Q: The target is a nuclease from Alphaproteobacteria, possibly just one domain of it: MIALTLIVCLNAAPANCQSENVAFDGSIMQCAMFGQAAAIQHLQGRPKWHLKRYRCDTRRLTDA

The starting binder is an antibody Fv: VH: EVQLQQSGPELVKPGASVKMSCKASGYIFTDYAIHWVKQKPGQGLEWIGYILPLNDDIKYNEKFKGKATLTSDKSSSTAYMELSSLASEDSAVYYCARLVFLEDDHYWGQGTLVTVSA VL: NIMMTQSPSSLAVSAGEKVTMSCKSSQSVFFKYLKKYALAWYQQKPGQSPKLLIYWASTRDSGVPDRFTGSGSGTDFTLTISSVQAEDLAVYYCHQALNDPTFGGGTKLEIK

A model of the two together, with the target as the first chain:
């Protein structure tokens, strides 16, 4: 299980961003290749937000 | 704009080693894997391995273990591949590439020609 | 490793003709997490680096003409060029990225 870390920002206020961790069910290599597509899918129910950045990392982060 | 600039061609003798570079610009180097691909003259593409600079995660195609060594330098945003114990079958163009399955997110270097000549 | 088999190995056609080429994988390239096939098509013109045409089996990359169509599912995939242009002279490779990436042997397209 890979931590897919997202920075997402409001469309109407692009300076308003937050960090989110998504569990990615795949290898680190798959996350490196497909993680942006996974991030966009994660945001499909949230039309007011857009993806600014994604990172593939281990699930060693303690923040929610 | 994203660019992957590879080092110049190498003419080397059998048994030698060569280290080539792939300098990345236009993006956050640590966030994306660099893949390496071999193409012999007039032949197809063969995946060598990848490195993800964020945590130095590396995977090799089993065929290239012991032949290729992947490293990166975060301070210069540069990925490296070293080929050891060169033989005639190692003569090829070697590409570095950033491969992401998304619109406008595939980038290939221009290739490094390695020629192994006795 | 997942083996990729392309056919034909080469073909020559006149400009304006339709071309179809095949790519078959030794096992499914379906990525269950995203419910998409991890299958891409590349174009490589003489002396150039590969250029992405199609990803997720059927999605065209930005700037790719709509005469290029990817289709297929499971283990059987097709690239179709509906009206071949002179600039389409290239070798076309399929590529799976589900696991350790592998490429088909290529289909060389020549135009009269």
């Amino acid at each position: 299980m890979i931590a897919l870390t997202l920075i997402v920002c409001l469309n109407a206020a692009p300076a308003n961003c937050q960090s989110e961790n998504v569990a990615f069910d795949g290898s680190i290599m798959q996350c490196a290749m497909f993680g942006q597509a996974a991030a966009i899918q994660h945001l499909q129910g949230r039309p007011k937000w857009h993806l600014k950045r994604y990172r593939c990392d281990t699930r060693r982060l303690t923040d929610a | 704009e994203v660019q992957l600039q590879q080092s110049g061609p190498e003419l080397v003798k059998p048994g030698a080693s060569v280290k080539m570079s792939c300098k990345a610009s236009g993006y956050i180097f640590t966030d994306y894997a660099i893949h390496w691909v071999k193409q012999k003259p007039g032949q197809g593409l063969e995946w060598i391995g990848y490195i993800l600079p964020l945590n130095d995660d590396i995977k090799y195609n089993e065929k290239f273990k012991g032949k290729a060594t992947l490293t990166s330098d975060k301070s210069s945003s540069t990925a490296y591949m070293e080929l050891s114990s060169l033989a005639s079958e190692d003569s090829a163009v070697y590409y570095c590439a950033r491969l992401v399955f998304l619109e406008d997110d595939h980038y290939w270097g221009q290739g490094t020609l390695v020629t192994v000549s006795a | 490793n997942i083996m990729m088999t392309q056919s034909p190995s080469s073909l020559a056609v006149s400009a304006g003709e339709k071309v179809t080429m095949s790519c078959k994988s030794s096992q499914s390239v379906f990525f269950k997490y995203l419910k998409k096939y991890a299958l891409a098509w590349y174009q490589q013109k003489p002396g150039q680096s590969p250029k992405l045409l199609i990803y997720w089996a059927s999605t065209r990359d930005s700037g790719v003409p709509d005469r290029f169509t990817g289709s297929g599912s499971g283990t059987d995939f097709t690239l179709t060029i509906s009206s071949v242009q002179a600039e389409d002279l290239a070798v076309y490779y399929c590529h799976q990225a589900l696991n350790d990436p592998t490429f088909g042997g290529g289909t060389k397209l020549e135009i009269k």

How does it sit?

A: Structures and outcomes here are computed predictions, not measurements. Binder residues carry H: or L: for heavy or light chain, numbered sequentially along each; target residues have no prefix.

The Fv covers a helical patch around M29, M33 and F34. H:F101 lies against M33 and F34, light-chain aromatics flank F34, and H:D31 forms a salt bridge with R53.

Q: H:I28 rests on R53, H:L99 on M33, and H:D105 grazes Q36. Would H:I28V + H:L99R + H:D105E make the complex more or less stable?

A: Far less stable, by prediction. No reliable pose emerges. A charge beside greasy M33 may be responsible, but the mutations are not separated.

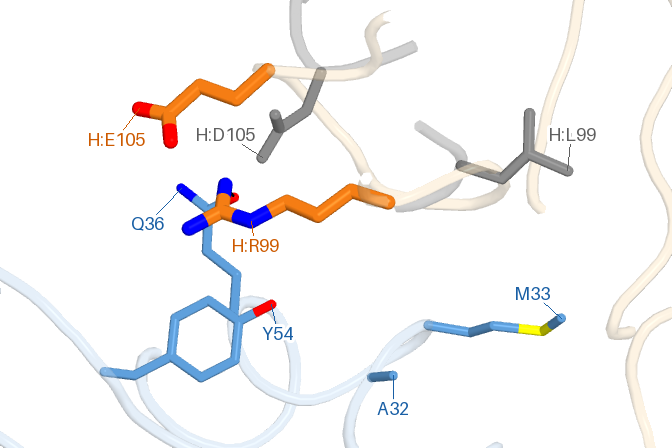
H:L99R and H:D105E near A32, M33, Q36 and Y54, with old side chains gray, new ones orange and target residues blue. The close-ups each come from a single predicted structure, whose polar contacts are dashed; only those that persist from model to model count as bonds in the text.

Q: H:F101 also shares a backbone hydrogen bond with M33. Does changing it and the aspartate by Q36, as H:F101L + H:D105Y, tighten or loosen the complex?

A: It greatly loosens the modelled complex, leaving its arrangement uncertain. Leucine may cover M33 and F34 less well than a ring, though the tyrosine could also contribute.

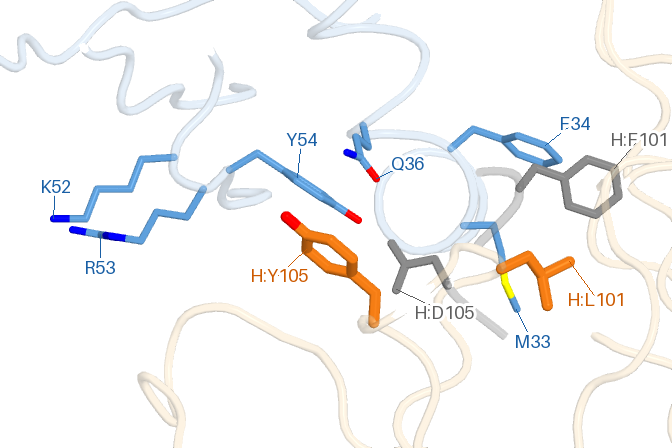
H:F101L and H:D105Y with M33, F34, Q36 and Y54.

Q: H:V100 lightly brushes A32, M33, Q36 and Y54. Is H:V100Y a stronger or weaker binder than the parent sequence?

A: A far weaker predicted binder, with no dependable pose. The space among those residues is probably too small for tyrosine.

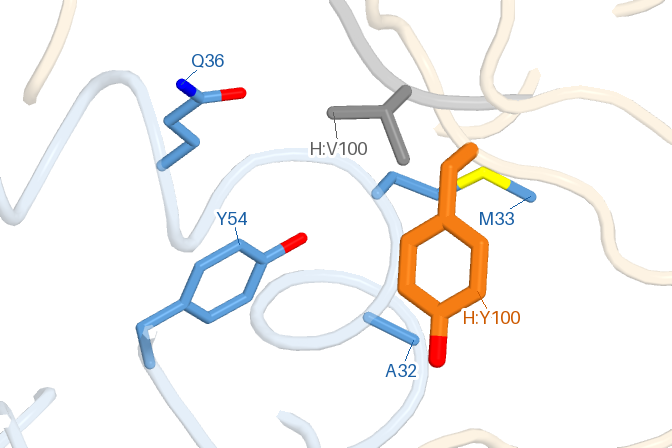
H:V100Y amid A32, M33, Q36 and Y54.

Q: Would H:L99Y, replacing the leucine against M33, raise or lower stability?

A: Predicted stability is about equal, so the parent sequence stays. Tyrosine still meets M33, and H:V100 now does too. This position apparently has room for a ring.

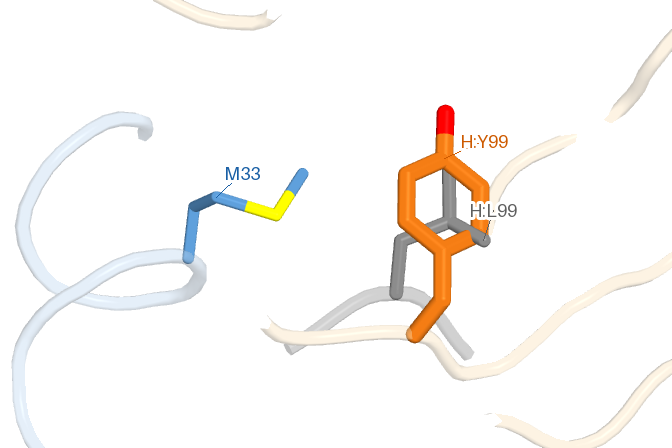
H:L99Y beside M33.

Q: L:Y33 hydrogen-bonds to the A23 backbone and contacts F24, D25 and A38; L:L34 also touches A38. What does H:F101L + L:Y33E + L:L34Y do, with the ring on M33 and F34 changed too?

A: It loosens the computed complex drastically, and the new contacts cannot be trusted. Losing two aromatic contacts while placing an acid near D25 is a plausible cause.

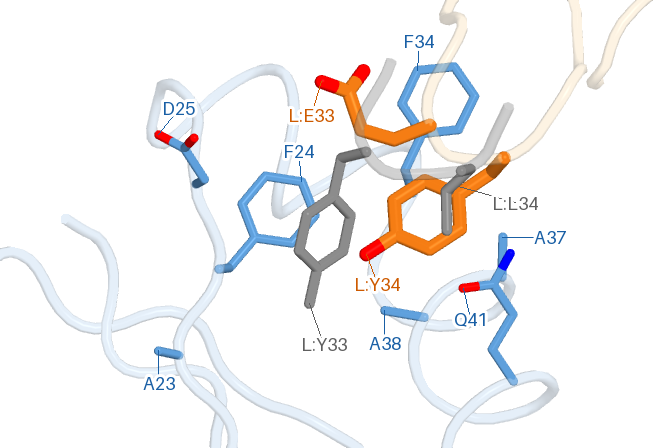
L:L34Y and L:Y33E with A23, F24, D25 and A38.

Q: H:L99K + L:Y33D changes the leucine on M33 and the tyrosine on F24 and D25. Stronger or weaker?

A: Far weaker in the prediction, without a clear pose. Either charge could be unwelcome: lysine beside nonpolar M33, or aspartate beside acidic D25.

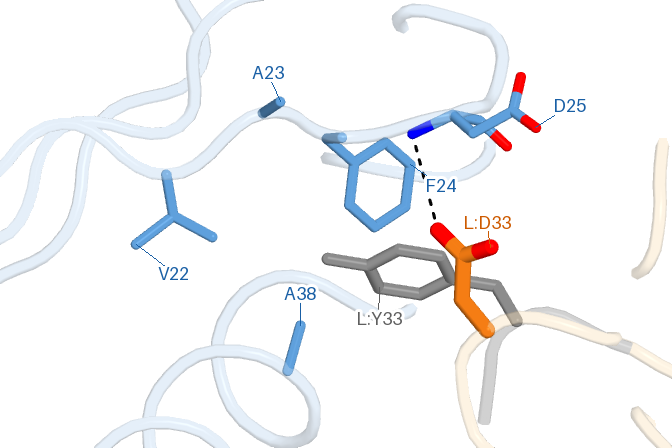
L:Y33D near A23, F24, D25 and A38.

Q: H:D31 pairs with R53, and the L:L98 backbone hydrogen-bonds to Q30. How stable would the complex be with H:D31W + L:L98Y?

A: Much less stable, as modelled, and the placement is unresolved. Tryptophan cannot form the salt bridge, and either ring might crowd its neighbours.

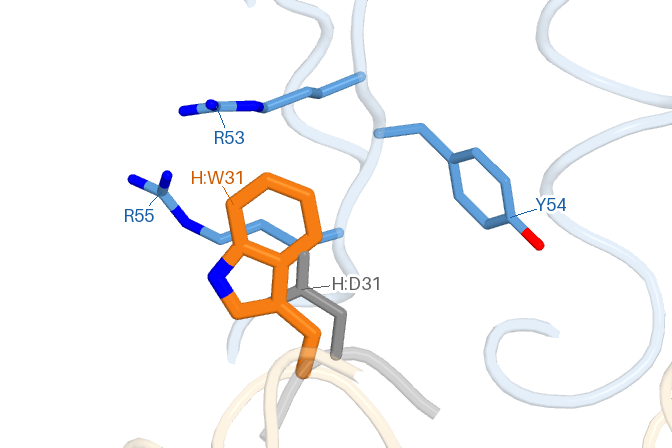
H:D31W beside R53, Y54 and R55.

Q: H:N55 has no consistent target contact, while H:F101 lies on M33 and F34. Does H:N55I + H:F101W tighten or loosen things?

A: It tightens the modelled complex and becomes the parent sequence. H:I55 reaches I28, while H:W101 keeps the M33 backbone bond and rests on F34. H:H35 gains contact with M33, and H:V100 with Q36. Extra hydrophobic coverage probably helps, though neither mutation can take sole credit.

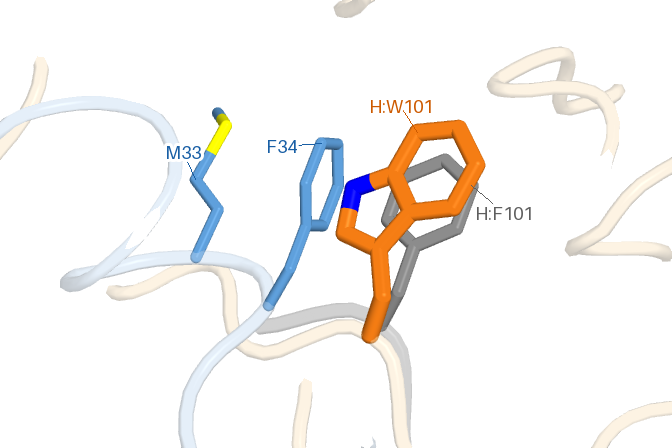
H:F101W against M33 and F34.

Q: H:L54 touches R55, H:L99 touches M33, and L:P101 touches M29. Is H:L54V + H:L99Q + L:P101R stronger or weaker?

A: Predicted binding is far weaker, with no convincing pose. Glutamine and arginine may be too polar for the two methionines.

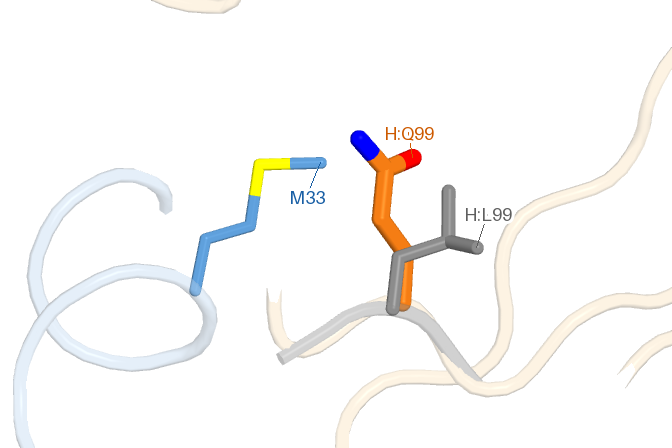
H:L99Q by M33, with the variant laid onto the parent's pose.

Q: H:L52 and H:D57 both lean on I28. Would H:L52I + H:D57H be more or less stable?

A: Less stable, as computed. Both replacements still reach I28, but H:H35 loses M33 and H:W47 loses M29. The altered shapes may shift how the heavy chain sits.

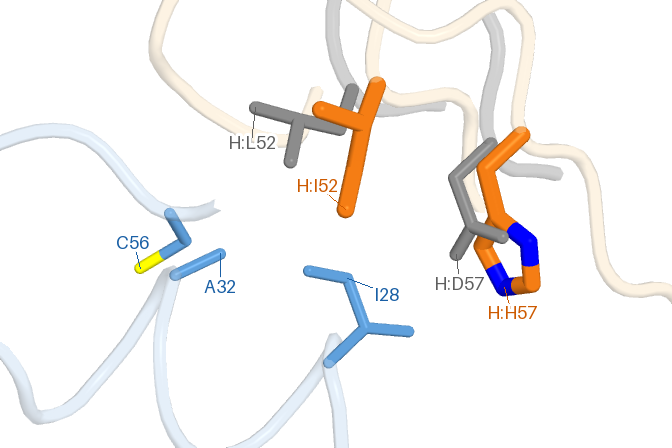
H:L52I and H:D57H with I28, A32 and C56.

Q: What does H:D31E + H:D57T do, changing the aspartates that meet R53 and I28?

A: It loosens the predicted complex. H:E31 bridges to R55 instead, and H:T57 only skims I28. L:L34 gains A37, but H:H35, H:W47 and H:V100 lose M33, M29 and Q36, respectively. Those losses probably outweigh the gain.

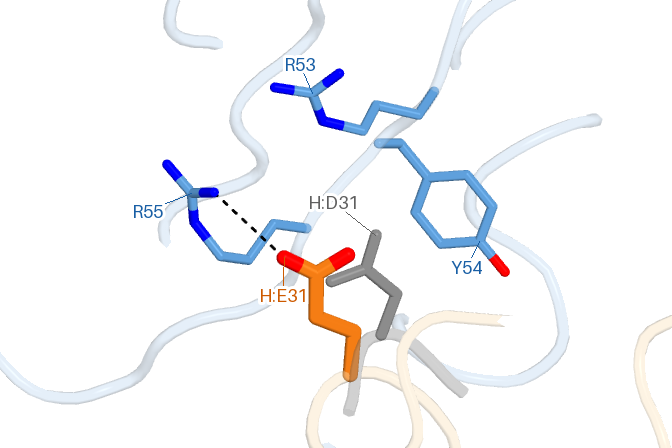
H:D31E with R53, Y54 and R55.

Q: H:L102 contacts Q36 and I40, and L:W56 contacts F34. Does H:L102V + L:W56L bind more strongly or weakly?

A: More weakly, by prediction. Valine keeps Q36 but misses I40, while leucine still meets F34. L:Y33 and L:L34 add contacts as H:H35 and H:V100 lose some. A smaller surface against F34 may matter, but it is not isolated.

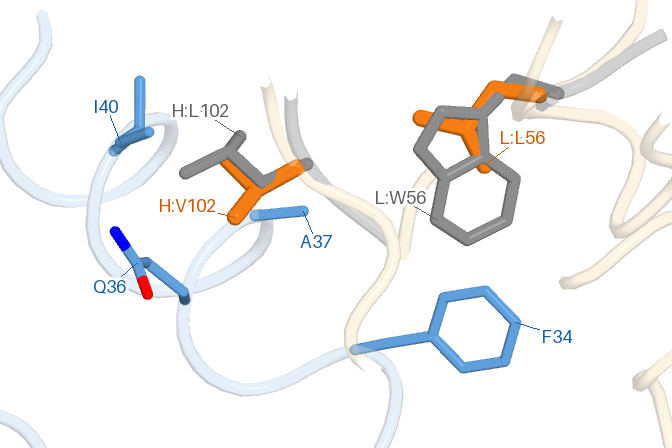
H:L102V and L:W56L with F34, Q36, A37 and I40.

Q: L:F31 nestles against F24, Q30 and F34, with L:W56 also on F34. Would L:F31Y + L:W56E raise or lower stability?

A: Modelled stability drops sharply, and no trustworthy pose remains. A hydroxyl and a charge probably suit the oily surroundings of F34 poorly.

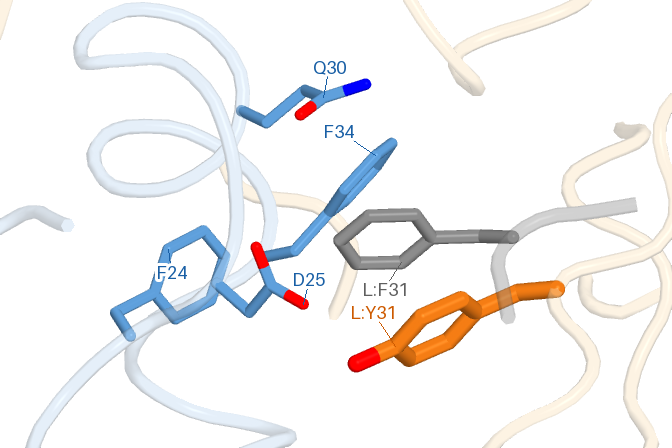
L:F31Y near F24, D25, Q30 and F34, with the variant laid onto the parent's pose.

Q: Does H:L52Y, replacing the leucine on I28, tighten or loosen the complex?

A: It tightens the computed complex and is carried forward. Tyrosine keeps I28, reaches C56 and hydrogen-bonds to its backbone. The ring likely preserves the packing while delivering a hydroxyl that leucine lacks.

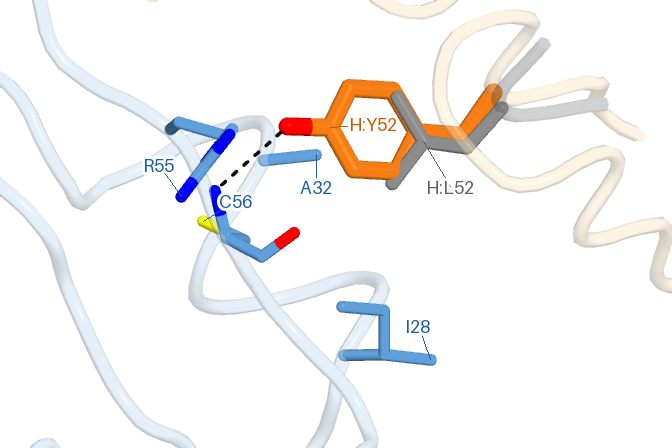
H:L52Y with I28, A32, R55 and C56.

Q: H:L102 now rests on Q36, H:D104 has no regular target partner, and L:P101 meets M29. Is H:L102G + H:D104N + L:P101L stronger or weaker?

A: It is a stronger predicted binder and becomes the parent sequence. L:L101 contacts M33, H:G102 scarcely reaches Q36, and H:N104 still lacks a partner. H:I55 gains the target's D57, and L:L34 gains A37. Leucine against methionine is a plausible benefit; the contacts do not explain what the other two mutations contribute.

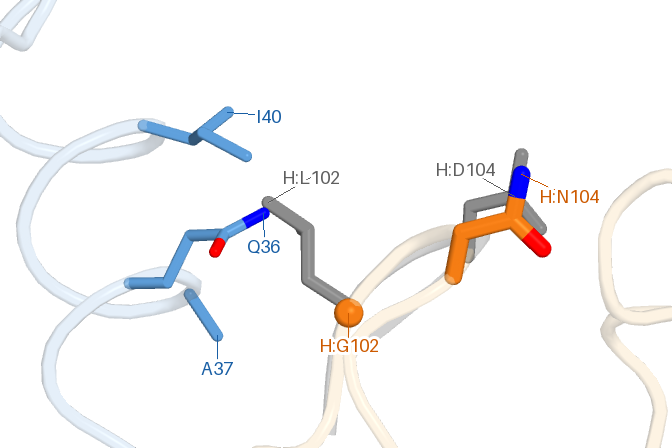
H:L102G and H:D104N with Q36, A37 and I40.

Q: Which design is best overall?

A: That last one, predicted to bind far better than the start. It carries H:L52Y + H:N55I + H:F101W + H:L102G + H:D104N + L:P101L: VH: EVQLQQSGPELVKPGASVKMSCKASGYIFTDYAIHWVKQKPGQGLEWIGYIYPLIDDIKYNEKFKGKATLTSDKSSSTAYMELSSLASEDSAVYYCARLVWGENDHYWGQGTLVTVSA VL: NIMMTQSPSSLAVSAGEKVTMSCKSSQSVFFKYLKKYALAWYQQKPGQSPKLLIYWASTRDSGVPDRFTGSGSGTDFTLTISSVQAEDLAVYYCHQALNDLTFGGGTKLEIK

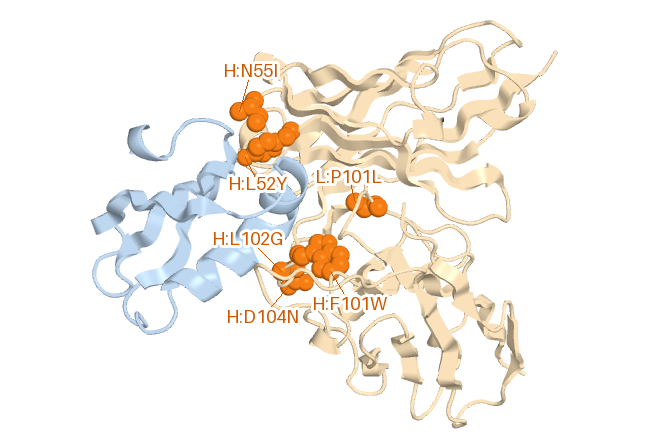
The final complex, with the target pale blue, the binder pale orange and side chains that differ from the start as orange spheres.

Q: What does this target want from a binder?

A: The predictions favor hydrophobic and aromatic cover over M29, M33 and F34. That means H:W47 and H:Y50 on M29, H:W101 and L:L101 on M33, and L:F31, L:W56 and H:W101 around F34. Nearby, they favor nonpolar H:I55 against I28, tyrosines at H:52 and L:33 that bond to the target's backbone, and H:D31 beside an arginine, R55 in the final design. Of the retained mutations, only H:L52Y shows its benefit alone.

They disfavor a bulky ring at H:100, although H:99 accepts leucine or tyrosine. On the less direct evidence of combined mutations, they also disfavor charged or strongly polar side chains at H:99 and L:101, acids at L:33, replacing H:D57, and removing the rings around F34.